# Reading a Nanobody Interface on an IclR-Family Regulator

## The target and its site

The target is a DNA-binding transcriptional regulator of the IclR family, from Actinomycetes; the sequence shown may be only one domain of it. Proteins of this family control gene expression by binding DNA.

Target sequence: MSTAAGEDRLLAVAAPVLMQLRDLTGESAQLYRRQGDERVCVAAAERASGLRDTVPVGSALPMGAGSAAQILLAWEEPDRLHRGLRGAKFSAATLASVRRRGWAHSVGEREQGVASVSAPIRGSGGKVIAAVSVSGPIERLTRAPGRLHAVPVMAAAERITEAMRRTS

The binder is a nanobody, a single antibody domain of 117 residues. Three loops, CDR1, CDR2 and CDR3, do most of its recognition, with help from the framework that carries them.

Starting nanobody: EVQLVESGGGLVQPGGSLRLSCAASGGTIRNSIMGWFRQAPGKEREFVAAIDVSKGVTAYADSVKGRFTISADNSKNTAYLQMNSLKPEDTAVYYCAKDDDGDFSDWGQGTLVTVSS

Modelled complex:
């Protein structure tokens, strides 16, 4: 058990941040953690109406596609990184770029018609412990979703990171 | 075509401050993301700070948060990085960048910041 108290604290810190991110961007916002060879949506603030991406809390998604997967893999140890890249829709070069710029984006990787932007949440010592994302239809996010949402998503990730460190 | 020119780098003692400027020409920064990146000798270029100029939202690398402040002035078409409480680890060439489609494609030539200890 990745201490139940630690996970509860992450969810409590993240919930208001996800709601604010959804309201600022107009898109569904999610929090993901890696569990084995999958990433799990552990919290979400869904866009209230209209065409939107819906990711149910508790959903397990593959590590080989999507901007949150890129975030969760980019700073992993070599053996986990190698496993995550096997069959992935993104490359080692993509992950190197993610490490340099500090966010990830994807268009149609996880699901046709969906684009997303993600950024890392870090624990003590700087380790990536989760990813915060926004996602929605390409019609709104375009094929360059980072242009619209990278800075708000990174700011949300920073807020969660700072809050986690202040109470640890 | 957008051209970015950085200025304000130099030699500074630990604990000191510098303000970097990034003047843009050939295009407006008003609806852009402006970013600062740095590259220390022998290391990969790393993200430092970004601002969504139209929304006024900012983001920072973990290593500089609380010490550095990014800002933009639309009337001067210029982005800034205020660097306070400088450490030897901040020694690097600092690059300004402007986004194109969510990836930074326009880059300045860099300005050297040296923090001596």
């Amino acid at each position: 058990m990745s201490t139940a108290a630690g996970e509860d604290r992450l969810l409590a810190v993240a919930a208001p941040v996800l709601m604010q991110l959804r309201d600022l961007t107009g898109e569904s916002a999610q929090l993901y953690r890696r569990q084995g060879d999958e990433r799990v949506c552990v919290a979400a603030a869904e866009r209230a109406s209209g065409l939107r991406d819906t990711v149910p809390v508790g959903s397990a998604l593959p590590m080989g596609a999507g901007s949150a997967a890129q975030i969760l893999l980019a700073w992993e140890e070599p053996d986990r990184l190698h496993r995550g890249l096997r069959g992935a829709k993104f490359s080692a070069a993509t992950l190197a770029s993610v490490r340099r710029r500090g966010w990830a984006h994807s268009v149609g990787e996880r699901e046709q018609g969906v684009a997303s932007v993600s950024a890392p949440i870090r624990g003590s010592g700087g380790k990536v412990i989760a990813a915060v994302s926004v996602s929605g239809p390409i019609e709104r996010l375009t094929r360059a979703p980072g242009r619209l949402h990278a800075v708000p998503v990174m700011a949300a990730a920073e807020r969660i990171t700072e809050a986690m460190r202040r109470t640890s | 075509e957008v051209q970015l020119v950085e200025s304000g780098g130099g030699l500074v003692q630990p604990g000191g401050s510098l303000r970097l400027s990034c003047a843009a020409s050939g295009g407006t920064i008003r609806n852009s993301i402006m970013g600062w990146f740095r590259q220390a000798p022998g290391k990969e270029r790393e993200f430092v700070a970004a601002i969504d100029v139209s929304k006024g939202v900012t983001a920072y690398a973990d290593s500089v948060k609380g010490r550095f402040t990014i800002s933009a002035d639309n009337s001067k078409n210029t982005a800034y990085l205020q660097m306070n409480s400088l450490k030897p680890e901040d020694t690097a060439v600092y690059y300004c960048a402007k986004d194109d489609d969510g990836d930074f494609s326009d880059w300045g030539q860099g300005t050297l910041v040296t923090v001596s200890s």

Residues are numbered sequentially along each chain shown, not by an antibody scheme. Structures and binding effects here are all computed predictions, and none has been measured.

The site is built mostly from helices, with a few strand and loop residues at its edge. It has two characters. One is positive: Arg100, Arg101, Arg147 and Arg165 all lie within reach of the binder. The other is nonpolar: Leu24, Val151, Pro152, Met154 and Ala155 offer greasy surface, and Trp103 adds an aromatic ring. Glu158 and Glu162 supply some negative charge.

The starting nanobody meets both. Its Asp62, Asp99 and Asp103 form salt bridges with target Arg165, Arg147 and Arg101, while Lys65 pairs with Glu158. Its Ile33, Asp52 and Val57 lie against Val151, and Ala59 against Met154. In the framework, Phe47 rests on Arg101 and Met154 and shares a backbone-to-backbone hydrogen bond with Arg100.

## CDR1 and CDR3 around Arg147

Round 1 makes two substitutions, N31D in CDR1 and D99M in CDR3. The pair comes out ahead in the prediction and becomes the current lead. Residue 31 keeps its backbone hydrogen bond to target Arg147. At 99, the salt bridge with Arg147 gives way to a nonpolar side chain resting against both Trp103 and Arg147. Contact with the Trp103 ring may repay the lost charge pair, but the two changes arrive together and neither can claim the gain.

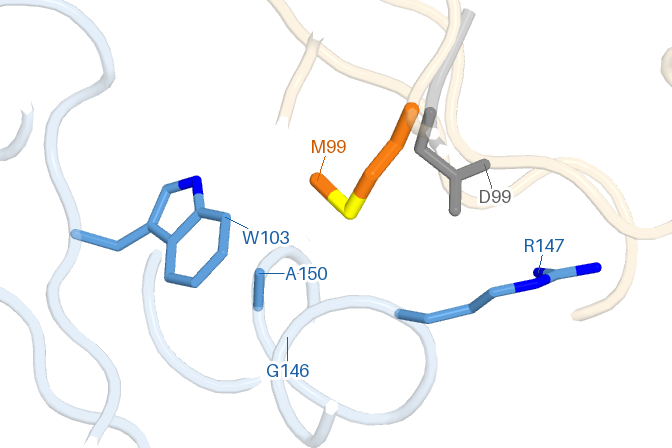
D99M beside target residues Trp103 and Arg147, with the old side chain in gray, the new one in orange and the target's residues in blue. These views use one predicted model apiece and draw its polar contacts as dashes; the text follows the consensus of the predictions, so the two can differ.

Round 2 combines S32G and I33Y in CDR1 with I51K in CDR2. The trio is a far poorer predicted binder, so the lead stands. In the lead, Ile33 lies against Arg147 and Val151, while Ser32 and Ile51 make only slight contact with the target. The model does not place the variant reliably, so its new contacts cannot be read. One possible problem is the charge Lys51 brings close to nonpolar Val151, though the three substitutions cannot be separated.

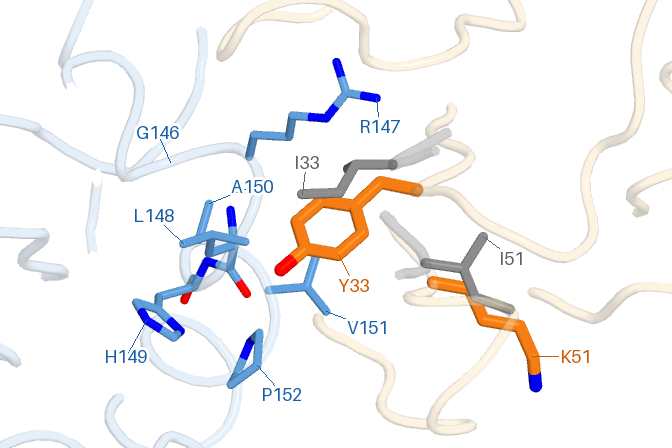
I33Y and I51K near target residues Arg147 and Val151.

Round 3 returns to CDR1 with I33V alone. It is predicted to be beneficial and is carried forward. The shorter valine gives up contact with Arg147 but stays against Val151. Elsewhere, the binder's unchanged framework residue Glu44 gains a salt bridge with target Arg100. That added pairing of opposite charges may explain the improvement.

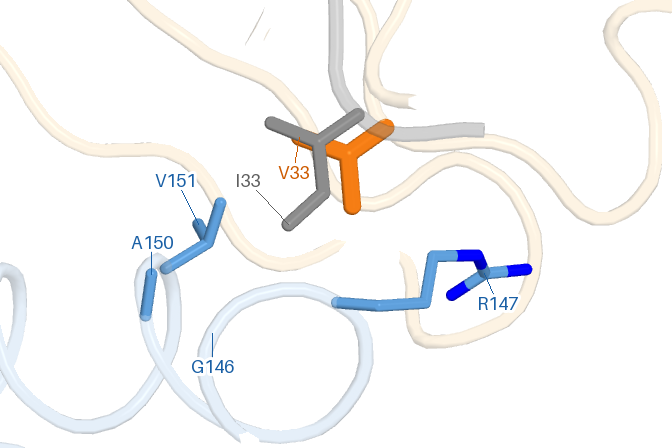
I33V near target residues Arg147 and Val151.

## CDR2 over the nonpolar patch, and CDR3 again

Round 4 tests D52T in CDR2. It comes out far behind in the prediction and is dropped. Thr52 touches Val151 just as Asp52 does, and neighboring Val57 even gains contact with Pro152. Two polar contacts disappear, however: the Glu44 salt bridge with Arg100, and the hydrogen bond from the Lys55 side chain to the backbone of Leu148. These losses may contribute, but the contacts do not fully account for so large a drop.

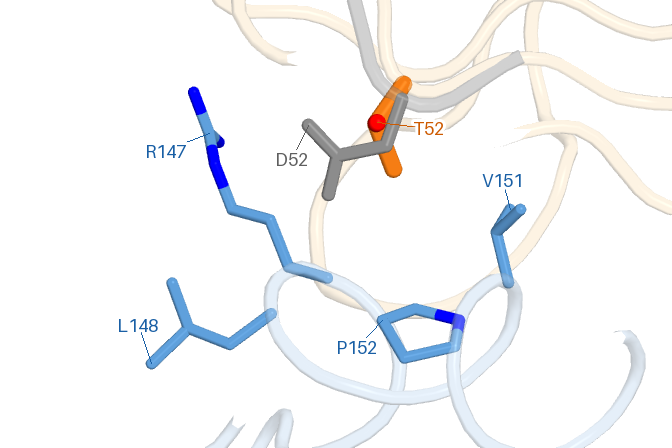
D52T near target residues Leu148, Val151 and Pro152.

Round 5 places M99E in CDR3. This single substitution is predicted to be strongly deleterious, and the lead keeps Met99. That methionine rests against Trp103 and Arg147, whereas the glutamate variant has no dependable modelled position. Glutamate could in principle pair with Arg147, so charge alone does not forecast the result. A likelier reason is that a charged group is a poor replacement for nonpolar contact with Trp103.

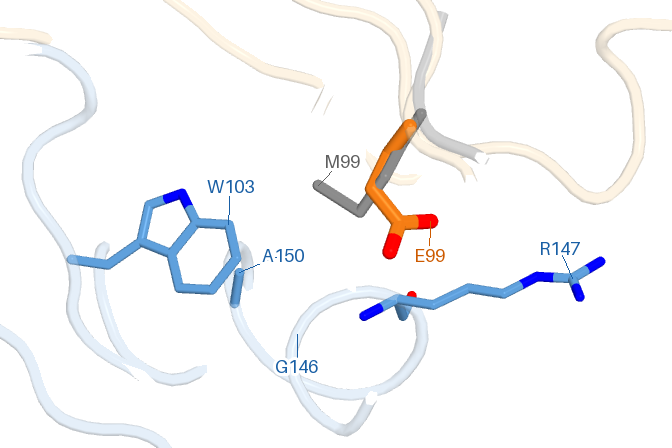
M99E near target residues Trp103 and Arg147.

Round 6 pairs V57W with A59S, both along the CDR2 side of the interface. The result is a poorer predicted binder, and the lead is unchanged. Trp57 reaches Leu24 and Pro152 but leaves Val151, while Ser59 keeps Met154 and adds Ala155. The Glu44 salt bridge and the Lys55 hydrogen bond are both lost. Tryptophan's bulk may disturb its surroundings enough to cancel the new contacts, although Ser59 could share the blame.

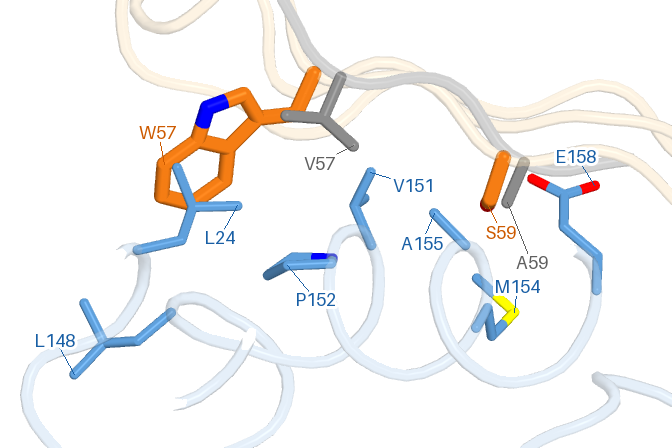
V57W and A59S near target residues Leu24, Pro152, Met154 and Ala155.

## Position 31 and its partners

Round 7 makes the small change D31E in CDR1. It is predicted to be neutral, and the lead stays as it is. Asp31 in the lead now makes only light contact with Arg147, while Glu31 shows a backbone hydrogen bond to it. Both side chains carry the same negative charge near a positive residue, which may be why they come out level.

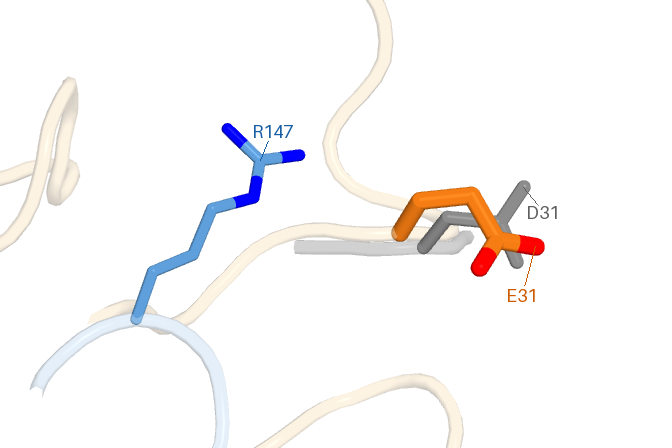
D31E near target residue Arg147.

Round 8 joins D31N in CDR1 to K55F in CDR2. The pair comes out far behind in the prediction and is not kept. Lys55 uses its side chain to hydrogen-bond the backbone of Leu148, and phenylalanine has no polar group to do the same. That may matter, but the variant's pose is too uncertain to show what replaces the old contacts, and the effects of the two substitutions stay entangled.

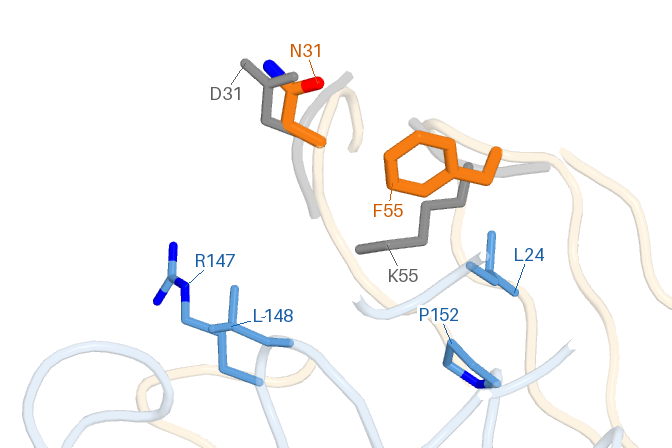
K55F and D31N near target residues Arg147 and Leu148.

Round 9 joins D31Y to D103L, the latter in CDR3. This too is a far poorer predicted binder, and the lead holds. Asp103 forms a salt bridge with target Arg101, and uncharged leucine cannot. Losing that pair is a plausible cause, but Tyr31 changes at the same time and the model gives no trustworthy picture of the variant's interface.

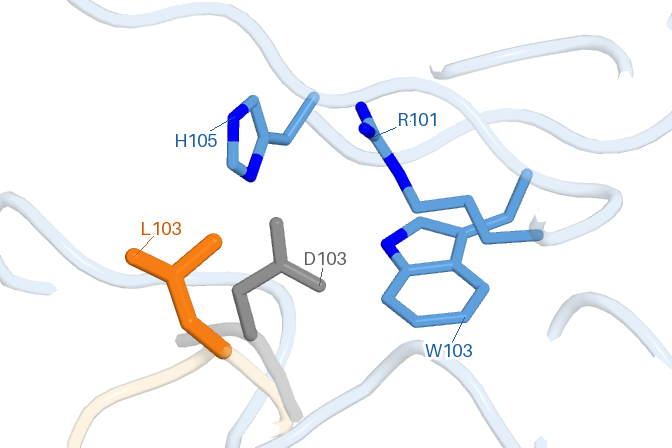
D103L, laid onto the earlier design's pose, near target residues Arg101 and Trp103.

## The CDR2 patch and the CDR3 charge

Round 10 brings together R30S in CDR1 with D52L and V57I in CDR2. The combination is a better predicted binder and becomes the current lead. Leu52 covers Pro152 as well as Val151, and Ile57 spans Leu24, Val151 and Pro152, where Val57 had touched only Val151. Residue 30 has no steady target contact before or after. The Lys55 hydrogen bond to Leu148 is lost, so the gain does not depend on it. Greater nonpolar coverage is the natural inference, with credit unassigned among the three.

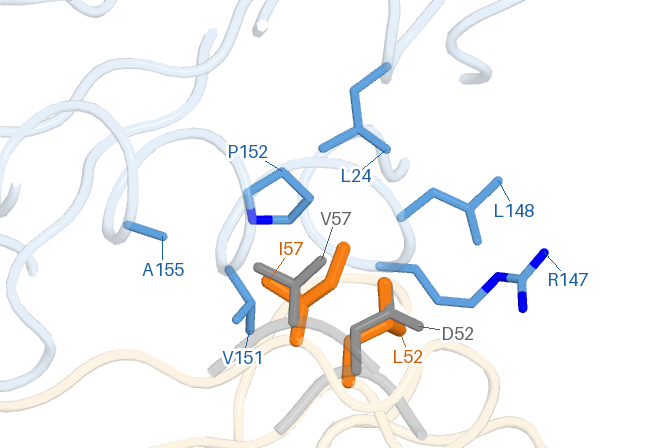
V57I and D52L near target residues Leu24, Val151 and Pro152.

Round 11 tests D103I by itself. It is predicted to be strongly deleterious, and Asp103 remains. Isoleucine cannot form the salt bridge with Arg101, and the model no longer settles on a clear interface. Since nothing else changes, the drop belongs to this position, and the missing charge is its likeliest cause.

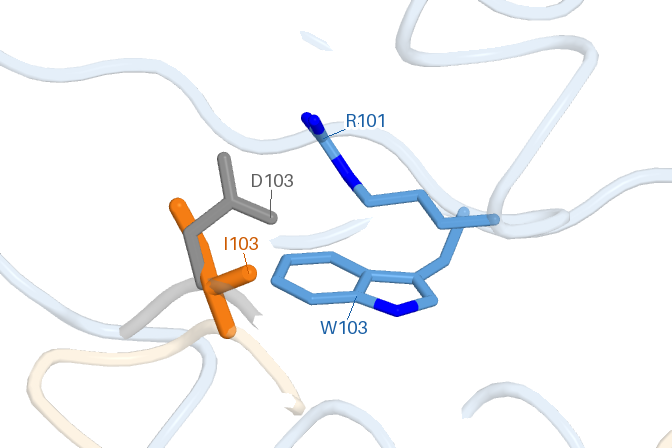
D103I near target residues Arg101 and Trp103.

Round 12 moves one residue along CDR3 with F104Y. It comes out ahead in the prediction and is carried forward. Phe104 has no steady target contact, and Tyr104 only grazes Trp103. Meanwhile, the lead's salt bridge between binder Lys65 and target Glu162 disappears. These contacts do not explain the gain.

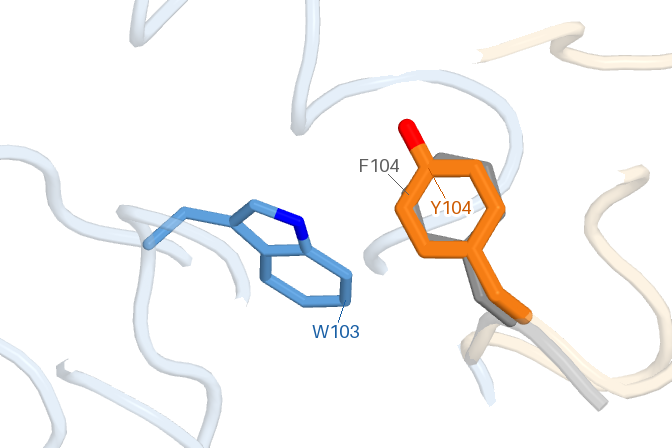
F104Y near target residue Trp103.

Round 13 alters three CDR3 positions at once: M99Q, G102V and D103W. The result is a far poorer predicted binder, and the lead is retained. Met99 had rested on Trp103 and Arg147, Gly102 had lightly touched several residues including His105 and Ala144, and Asp103 had paired with Arg101. No reliable new arrangement emerges. Loss of the charge at 103 may well contribute, but the trio cannot be untangled.

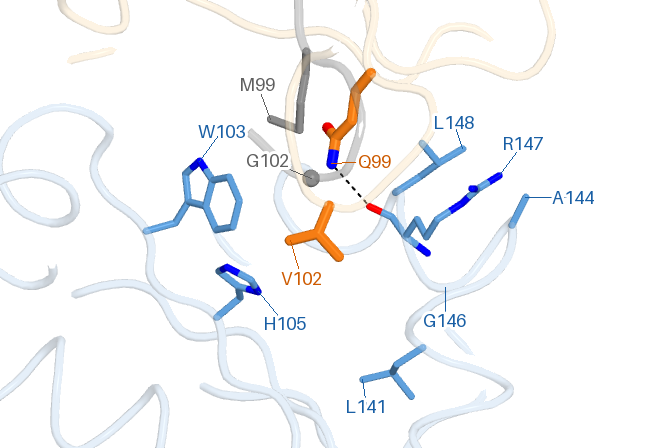
G102V and M99Q near target residues Trp103, His105, Ala144 and Arg147.

## CDR2 with its neighboring loops

Round 14 tests L52Q alone. It comes out far behind in the prediction, leaving Leu52 in the lead. Gln52 gains a side-chain hydrogen bond to the backbone of Leu148 and stays against Val151, but it loses Pro152. Lys65 also regains its salt bridge with Glu162. On balance, a polar side chain seems to suit this nonpolar spot less well than leucine, despite the added polar contacts.

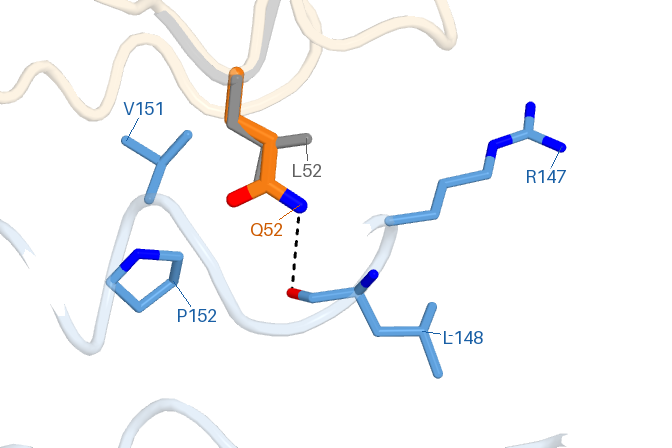
L52Q near target residues Leu148, Val151 and Pro152.

Round 15 combines D31N in CDR1, I57L in CDR2 and D101G in CDR3. Together they are predicted to be strongly deleterious, and the lead does not change. Asn31 loses the backbone hydrogen bond to Arg147 and merely brushes it. Leu57 keeps Leu24 but leaves Val151 and Pro152, and unchanged Leu52 also loses Pro152. Gly101 adds a faint touch on Arg147 to the one on Ala144, and Lys65 again pairs with Glu162. Reduced nonpolar contact is a reasonable suspect, but no single substitution can be blamed.

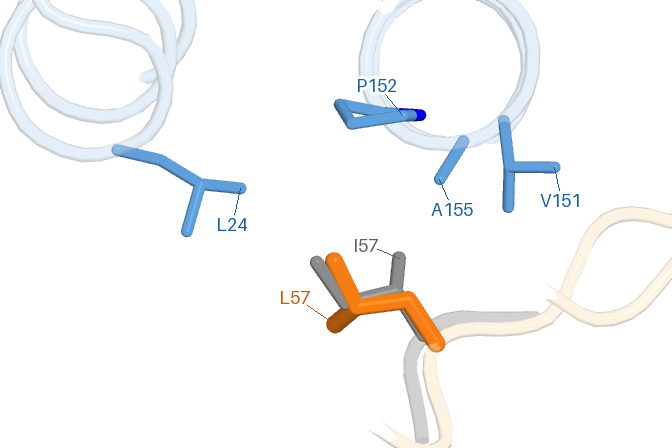
I57L near target residues Leu24, Val151 and Pro152.

Round 16 combines A50D and I57M in CDR2 with D103E in CDR3. The trio is a far poorer predicted binder and is set aside. Ala50 sits lightly near Val151, Ile57 covers Leu24, Val151 and Pro152, and Asp103 pairs with Arg101. The variant's own contacts are too uncertain to interpret. A new charge at 50 beside nonpolar Val151 may be unfavorable, but the other two changes could matter as much.

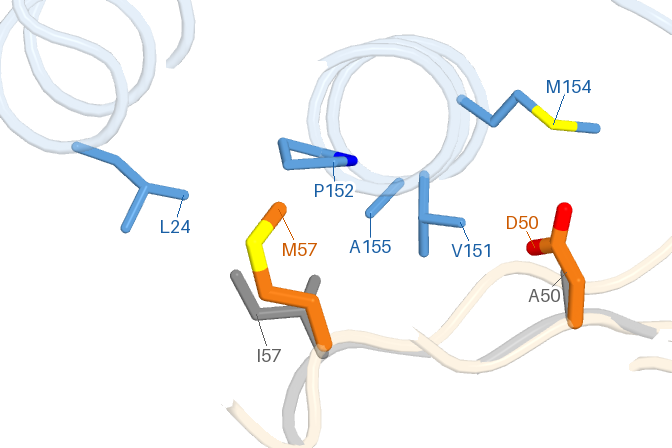
I57M and A50D, laid onto the earlier design's pose, near target residues Leu24, Val151 and Pro152.

The best design overall is therefore the lead from round 12. It is predicted to bind far better than the starting nanobody, and it carries R30S, N31D, I33V, D52L, V57I, D99M and F104Y.

Final nanobody: EVQLVESGGGLVQPGGSLRLSCAASGGTISDSVMGWFRQAPGKEREFVAAILVSKGITAYADSVKGRFTISADNSKNTAYLQMNSLKPEDTAVYYCAKMDDGDYSDWGQGTLVTVSS

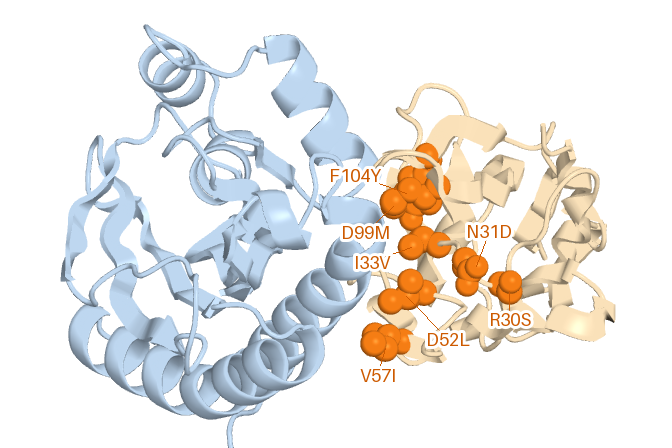
The whole final complex, with the target in pale blue, the binder in pale orange and the side chains that differ from the start shown as orange spheres.

## What this target wants from a binder

The predictions favor a nonpolar CDR2 facing Leu24, Val151 and Pro152. Leucine at 52 and isoleucine at 57 suit that role, though they arrive together. At 52, threonine and glutamine each fail alone against the lead of their time. At 57, tryptophan, leucine and methionine appear only in losing combinations, so the case against each is weaker. Valine at 33 is favored over isoleucine beside Val151, and alanine at 59 remains a sound choice against Met154.

In CDR3, the clearest advice is to keep aspartate at 103 opposite Arg101: isoleucine fails alone, and leucine, tryptophan and glutamate fail in company. Methionine at 99 suits Trp103 and Arg147, while glutamate there is strongly disfavored. Tyrosine at 104 is favored for reasons the contacts leave open.

At 31, aspartate and glutamate look interchangeable near Arg147; asparagine and tyrosine remain unresolved because their losses came in mixed rounds. The framework contacts of Phe47, Tyr60, Asp62 and Lys65 persist in the final design and were never varied, so keeping them is the cautious choice. Above all, the predictions advise against trading nonpolar contact for polarity at 52 or 99, or giving up the negative charge at 103.